Scientist: The surface this nanobody covers on its target, a bacterial YlxR domain-containing protein, includes a long helix, the edge of a strand, and a short helix with its adjoining loop.

The target is: MPGPVRTCISCRAKKHPNELIRFNLDADHSLTINARARTGRSFYICQNRDCLNSATAKDACRVLKSPVTAEALATAIQNPLCQQR

The starting binder is: DVQLVESGGGLVQAGGSLRLSCAASGFTFSDSSMYWGRQAPGKGREWVSGISSDGSSTAYASSVKGRFTISRDNAKNTLYLQMNNLKPEDTALYYCVKLEIRIGPGGRVRILESYWGQGTQVTVSS

The two are predicted to dock like this:
Amino acid sequence: MPGPVRTCISCRAKKHPNELIRFNLDADHSLTINARARTGRSFYICQNRDCLNSATAKDACRVLKSPVTAEALATAIQNPLCQQR
Amino acid sequence: DVQLVESGGGLVQAGGSLRLSCAASGFTFSDSSMYWGRQAPGKGREWVSGISSDGSSTAYASSVKGRFTISRDNAKNTLYLQMNNLKPEDTALYYCVKLEIRIGPGGRVRILESYWGQGTQVTVSS
């Protein structure tokens, strides 16, 4: 299908952005979840428990090209786990 | 026994500010990631903002980024949420949450059950 696709850092599936959760690294080094527009790099994870629970800080760091600790990742993925869509 | 006691809620006009506090006990606060959750009447729980154990990493829901600031004081075992430019849609019961996690190879994160406080009510008048 035409249109942009993004890759889940956990399962490596390519999906449309509306099937994924976006994690954006802001200039103040905080993560913002599902922001509509922003500058900076993002990583994506499928909206399911298996992919959220298999995400690694190593993969997030690689995609962001910036340090991300396991705690920082854990903090951010609580958003979709706390509130199921 | 994990205990989380929220305070600082109240009634405020739209555009106003509040600072929430959460007094934590029964665990090593400085070793735990924490977050604020909220629940509006008739809706599910919503994650608002999280912070790492040493305070060096923060994350925000897009609906509050730029308006809310999470912080912690590990010497006082206290978690904070500074809420500015409040909107009627911010009306909710706000909960302090202790995160249970397991960290594996490569920094793999597995989220376990969380501990929730009783909450503090924030009401923003339109």
């Amino acid at each position: 299908m035409p249109g942009p696709v993004r890759t889940c850092i956990s399962c490596r599936a390519k999906k449309h952005p509306n099937e994924l959760i976006r994690f954006n690294l802001d200039a103040d080094h905080s993560l913002t979840i599902n922001a509509r527009a922003r500058t900076g790099r993002s990583f994506y994870i499928c909206q399911n428990r298996d992919c959220l629970n298999s995400a690694t800080a190593k993969d997030a760091c690689r995609v962001l090209k910036s340090p991300v600790t396991a705690e920082a990742l854990a903090t951010a993925i609580q958003n979709p786990l706390c509130q199921q869509r | 026994d994990v205990q989380l006691v929220e305070s600082g809620g109240g009634l405020v006009q739209a555009g106003g500010s509040l600072r929430l506090s959460c007094a934590a006990s029964g665990f090593t606060f400085s070793d735990s990631s924490m977050y604020w959750g909220r629940q509006a009447p008739g809706k599910g729980r919503e994650w608002v903002s999280g912070i790492s154990s040493d305070g060096s990493s923060t994350a925000y829901a897009s609906s509050v980024k730029g308006r809310f600031t999470i912080s912690r004081d590990n010497a006082k075992n206290t978690l904070y949420l500074q809420m500015n430019n409040l909107k009627p849609e911010d009306t909710a019961l706000y909960y302090c949450v202790k995160l249970e996690i397991r960290i594996g190879p490569g920094g793999r994160v597995r989220i376990l059950e969380s501990y929730w406080g009783q909450g503090t009510q924030v009401t923003v008048s339109s």

Numbering is sequential along each chain, with no antibody scheme. How does the binder sit?

Colleague: Its CDR2 and nearby framework pair with the target's strand at Leu31 and Ile33, while all three CDRs touch the long helix. Every structure and binding change here is a computed prediction, unconfirmed by measurement. Each round is compared with the template, the best design so far.

Scientist: The first round is I101T+V109F+R110T+E113A, in CDR3. Ile101 touches the target's Ala74, and Val109 its Ala70, Leu73 and Ala74; Arg110 and Glu113 have no steady partner. Gain or loss?

Colleague: A predicted loss. Thr101 loses its contact and Phe109 keeps only Ala74. Weaker nonpolar packing on the helix may be responsible, though the four changes can't be separated.

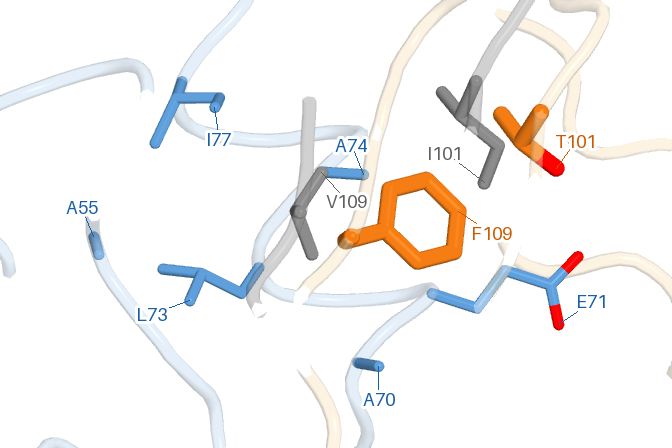
V109F and I101T near the target's Ala70, Leu73 and Ala74, with old side chains gray, new ones orange and target residues blue. Throughout, dashed lines are the polar contacts of just the one model drawn; the text counts only contacts that most of the models share.

Scientist: In T58I+R110G, CDR2's Thr58 hydrogen-bonds backbone to backbone with the target's Leu31, and Arg110 has no steady contact. Is this a better binder?

Colleague: No, it is predicted to be poorer. Ile58 keeps that bond and adds packing on the target's Ser30, so the contacts don't explain it. Glycine might loosen CDR3.

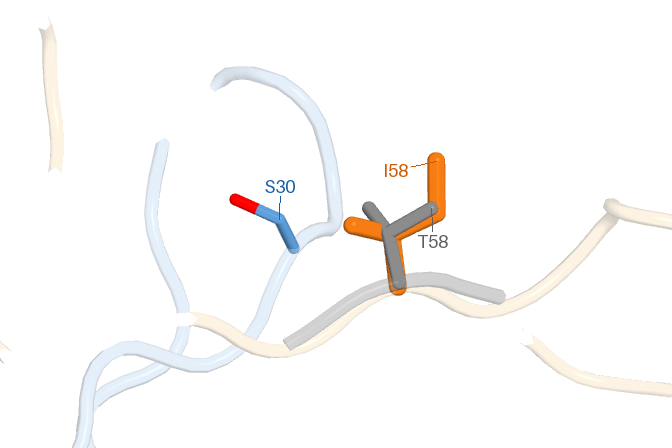
T58I beside the target's Ser30.

Scientist: Take G106N+R108Y+V109M+R110S, in CDR3. Gly106 bonds to the backbone of the target's Lys58, Arg108 touches its Asn53, Ser54 and Thr56, Val109 sits on the long helix, and Arg110 is free. What happens to the bound state?

Colleague: It is greatly destabilised in the prediction. No reliable pose emerges, so I can't single out a change.

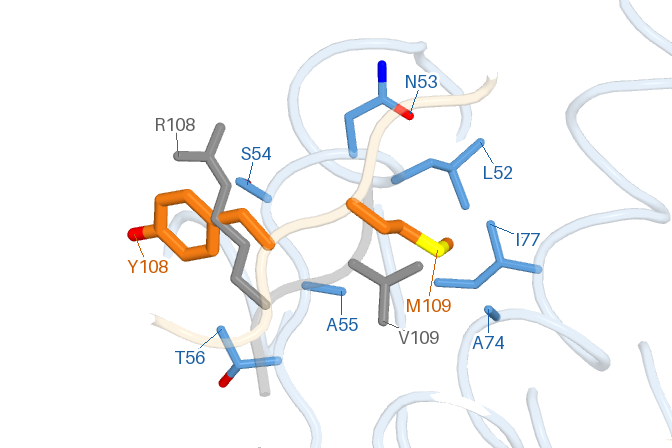
V109M and R108Y near the target's Asn53, Ser54, Thr56 and Ala74.

Scientist: With Y35H+R110K, CDR1's Tyr35 rests against the target's Gln78, while Arg110 lacks a steady partner. The consequence?

Colleague: Decline, predicted to be large, with the binder's placement uncertain. Lysine preserves the charge, so I suspect the smaller histidine covers the helix poorly, but neither change is isolated.

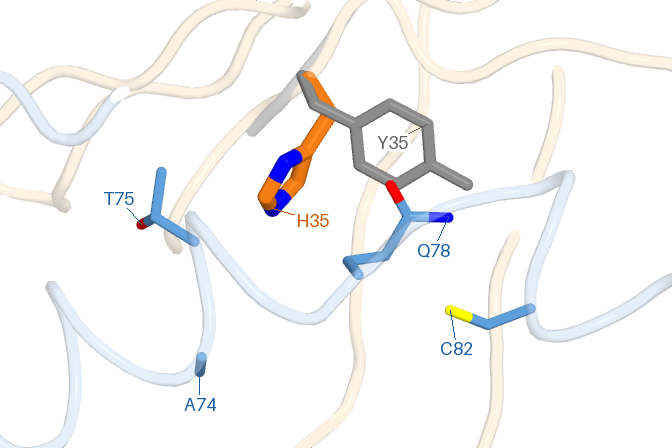
Y35H near the target's Thr75 and Gln78.

Scientist: For S33T+I101F, CDR1's Ser33 hydrogen-bonds to the target's Glu71, and Ile101 touches its Ala74. Is this going to bind worse?

Colleague: No, the prediction is better, and this becomes the template. Thr33 keeps the bond, and both new residues pack on Glu71, with Phe101 still covering Ala74. The added nonpolar surface probably outweighs the loss of CDR3's contacts with the target's Thr56, Ala57 and Lys58.

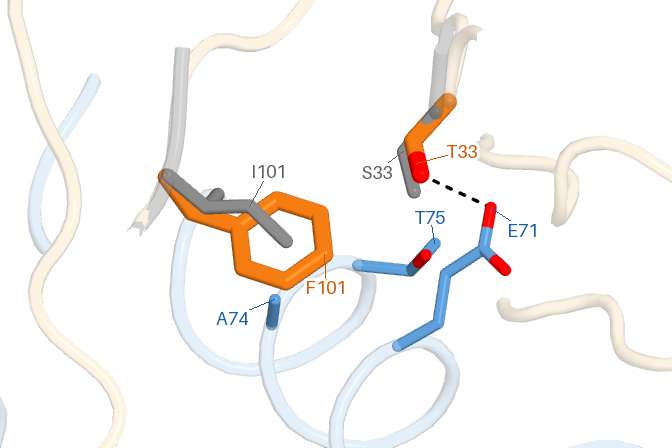
I101F and S33T beside the target's Glu71, Ala74 and Thr75.

Scientist: CDR3's Gly107 now just grazes the target's Ala55, Thr56 and Ala57. Is it true that G107N binds more poorly?

Colleague: Yes, as modelled. Asn107 packs on Ala57 and bonds to its backbone, so the new contacts don't account for the decline.

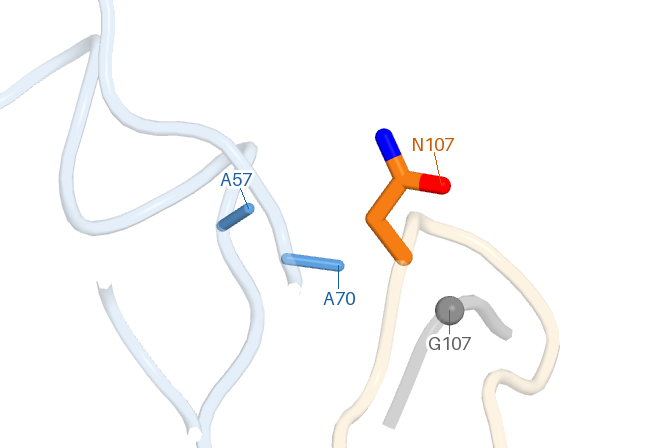
G107N near the target's Ala57 and Ala70.

Scientist: In G50R+R108Y, Gly50 at the base of CDR2 lightly touches the target's Thr75, and Arg108 lies against its Ser54. Gain or loss?

Colleague: A large predicted loss, without a dependable pose. Arginine may not fit where glycine sits, although Tyr108 has now appeared in two such variants.

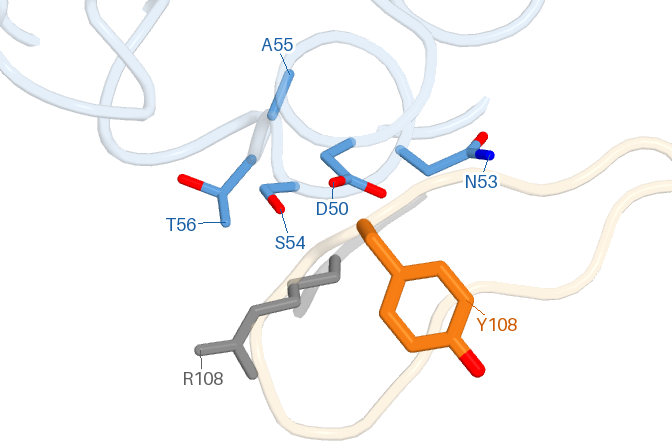
R108Y, overlaid on the template's pose, near the target's Asn53, Ser54 and Thr56.

Scientist: What about S57V+F101Y? CDR2's Ser57 touches the target's Ala72, and Phe101 its Glu71 and Ala74. A better binder?

Colleague: No, far poorer by prediction. Val57 keeps Ala72, but Tyr101 and Thr33 both stop packing on Glu71, despite new backbone bonds from Gly106. The added hydroxyl may displace the ring, though valine could contribute.

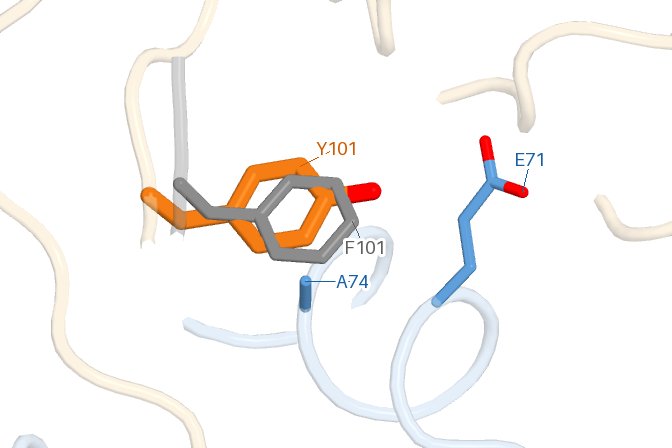
F101Y beside the target's Glu71 and Ala74.

Scientist: With T33S+R110F, Thr33 both bonds to and packs on the target's Glu71, and Arg110 brushes its Asn53. How does the bound state respond?

Colleague: It is essentially unaltered in the model, so the template stays. Ser33 retains only the hydrogen bond, while Phe110 packs on Asn53. Either both changes matter little or they cancel.

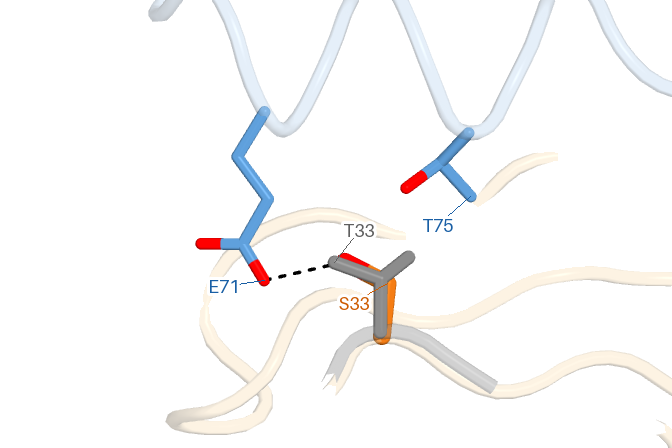
T33S near the target's Glu71 and Thr75.

Scientist: Consider G50A+S52I+A59P+I111T. In CDR2, Gly50 grazes the target's Thr75, Ser52 touches its Glu71, and Ala59 its Leu31 and Ala76. CDR3's Ile111 covers its Ala74, Ile77 and Leu81. One word?

Colleague: Decline, as computed. Ala50 and Ile52 keep the old contacts, but Pro59 loses its packing, Thr111 loses Leu81, and the framework's Trp47 loses the target's Ile33, Thr75 and Gln78. Proline may distort the paired strand, and threonine is polar for that patch.

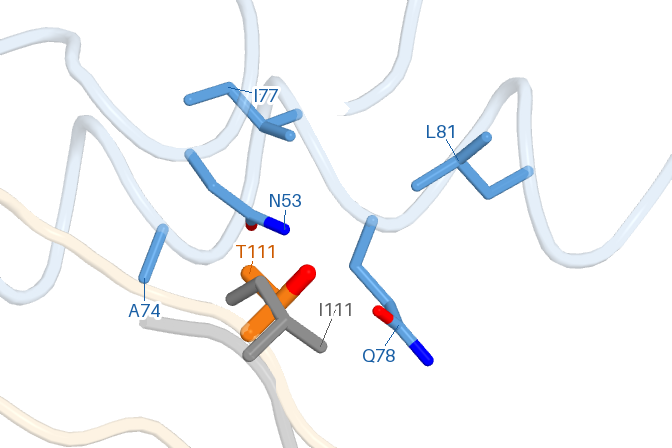
I111T near the target's Ala74, Ile77 and Leu81.

Scientist: G107S alters the glycine that skims the target's Ala55, Thr56 and Ala57. Will it bind worse?

Colleague: No, about equally in the prediction, and the template stands. Ser107 only brushes Ala55 and Thr56, so a small side chain seems tolerated.

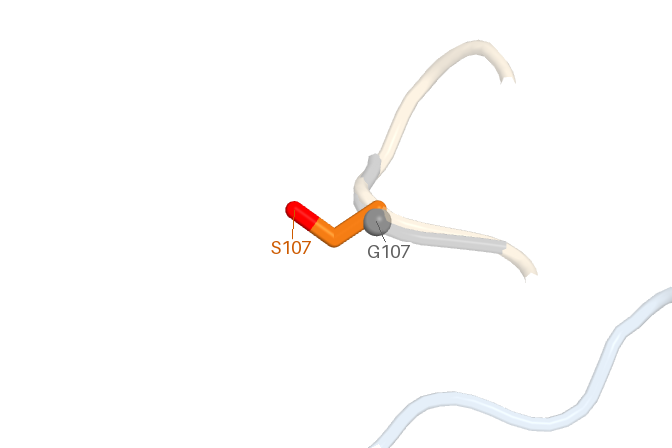
G107S, with no target residue close enough to be drawn.

Scientist: In S32Y+S53Y+F101K+G107L, CDR1's Ser32 grazes the target's Glu71, CDR2's Ser53 hydrogen-bonds to it twice, Phe101 covers it and Ala74, and Gly107 skims the target's loop. Does this bind more poorly?

Colleague: Yes, the predicted drop is large, and no trustworthy pose remains. Three changes surround Glu71, so crowding and lost hydrogen bonds are plausible causes.

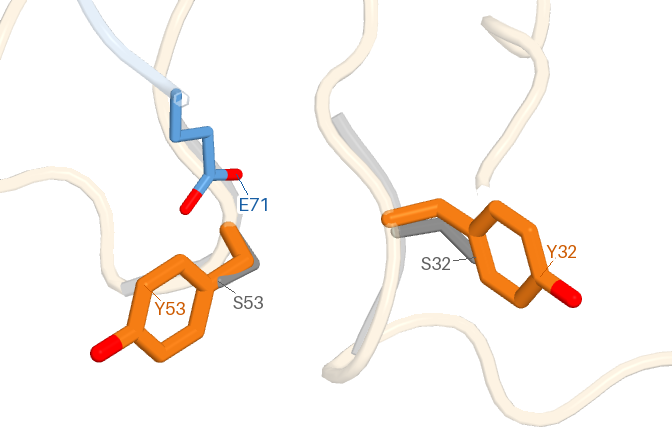
S53Y and S32Y, overlaid on the template's pose, near the target's Glu71.

Scientist: S52T changes a CDR2 serine resting on the target's Glu71. Gain or loss?

Colleague: A predicted gain, and the new template. Thr52 touches the target's Ala72 as well as Glu71. Its extra methyl probably fills a small gap against the helix, although Ser57's packing on Ala72 and Trp47's on the target's Thr75 fade.

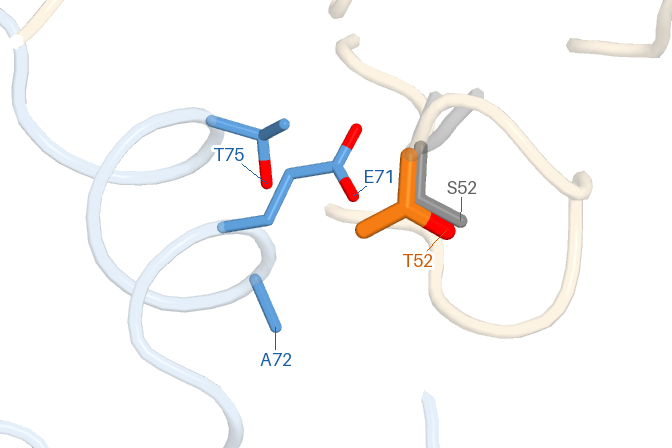
S52T beside the target's Glu71, Ala72 and Thr75.

Scientist: For S57L+T58Q+R102E+I111V, Ser57 now grazes the target's Ala72, Thr58 pairs with its Leu31, and CDR3's Arg102 is free. Ile111 has a backbone bond with the target's Asn53 and covers its Ala74 and Ile77. A better binder?

Colleague: Yes, by prediction, so all four are carried forward. Leu57 bridges Leu31 and Ala72, Val111 adds the target's Leu81, and Trp47 bonds to its Thr75. The backbone bonds persist, and Glu102 stays free. Fuller hydrophobic packing is a likely reason, but no change is isolated.

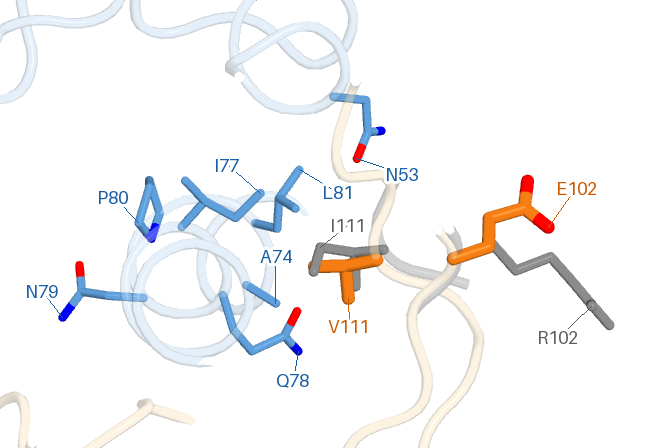
I111V and R102E, shown with the target's Asn53, Ala74, Ile77 and Leu81.

Scientist: T52S takes the methyl off Thr52, which packs on the target's Glu71 and Ala72. What happens to the bound state?

Colleague: It is strongly destabilised in the model. Ser52 scarcely reaches Glu71, and the hydrogen bonds from Thr33 to Glu71 and from Trp47 to the target's Thr75 disappear. That methyl appears to help seat its neighbours too.

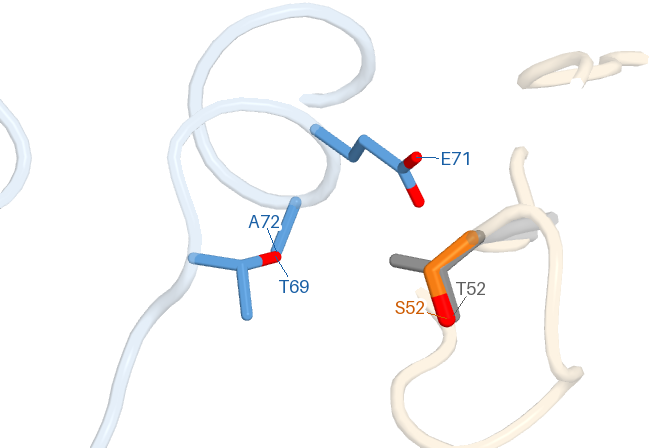
T52S near the target's Thr69, Glu71 and Ala72.

Scientist: On this template, Gly107 still only brushes the target's Ala55, Thr56 and Ala57. G107S?

Colleague: Neutral, as predicted, so glycine stays. Serine again just skims Ala55 and Thr56, apparently adding little.

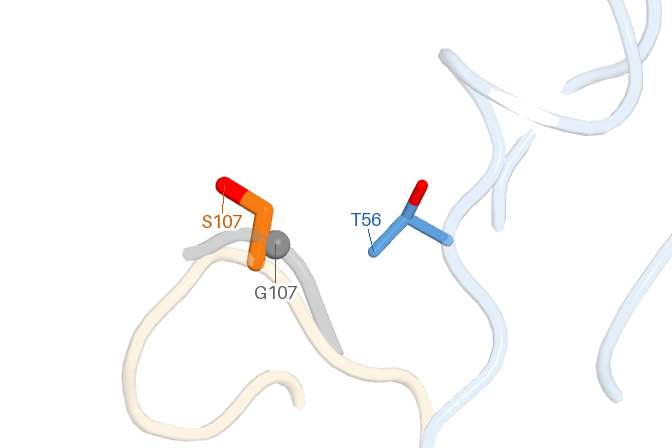
G107S near the target's Thr56.

Scientist: In CDR3's L99Q+V111K, Leu99 covers the target's Ala74, Thr75 and Gln78, while Val111 covers its Ala74, Ile77 and Leu81 and bonds to Asn53. Will it bind worse?

Colleague: Yes, worse in the prediction. Gln99 keeps only Gln78, Lys111 shifts to the target's Gln78 and Gln83, and Trp47 loses Thr75. Polar side chains probably suit this largely nonpolar face poorly.

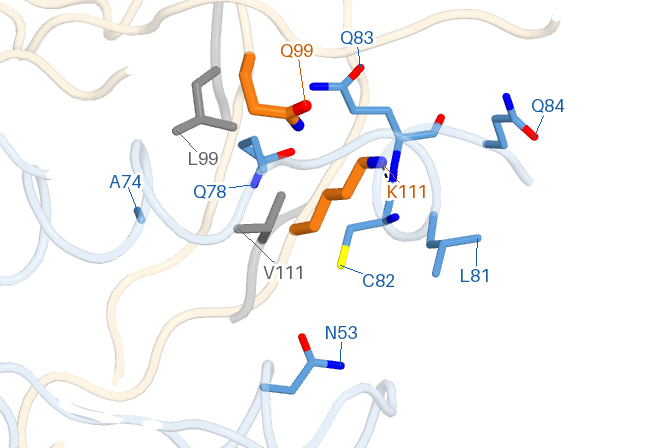
V111K and L99Q near the target's Ala74, Gln78, Leu81 and Gln83.

Scientist: Which design comes out best?

Colleague: The one carrying S33T+S52T+S57L+T58Q+I101F+R102E+I111V. It is predicted to bind far better than the start, with a confidently modelled interface.

Its sequence is: DVQLVESGGGLVQAGGSLRLSCAASGFTFSDSTMYWGRQAPGKGREWVSGITSDGSLQAYASSVKGRFTISRDNAKNTLYLQMNNLKPEDTALYYCVKLEFEIGPGGRVRVLESYWGQGTQVTVSS

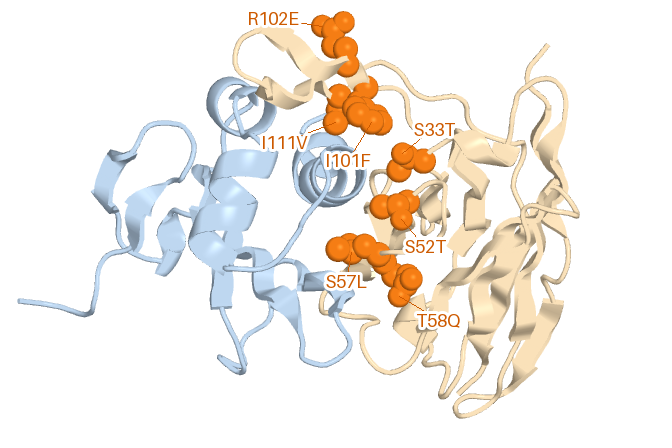
The final complex, with the target pale blue, the binder pale orange and side chains that differ from the start as orange spheres.

Scientist: So what does this target want from a binder?

Colleague: The predictions favor nonpolar cover along its long helix, from Ala70 to Leu81, supplied by the binder's Leu99, Phe101, Val109 and Val111. Around the target's Glu71 they favor small hydroxyl residues at binder positions 33 and 53, and threonine at 52, the best isolated preference. The binder's Leu57 links helix to strand, and its Tyr35 and Trp47 hold the target's Gln78.

Binder positions 58, 60 and 62 pair with the strand through their backbones, while Lys65 forms salt bridges with the target's Asp26 and Asp28, though most of these go unvaried. Position 107 takes glycine or serine, and fares worse with asparagine.

The predictions lean against polar replacements at 99, 101 and 111, bulk at 50 and 53, tyrosine at 108 and proline at 59, all on evidence from combined changes. Extra contacts at the edge of the site do not by themselves mean stronger predicted binding.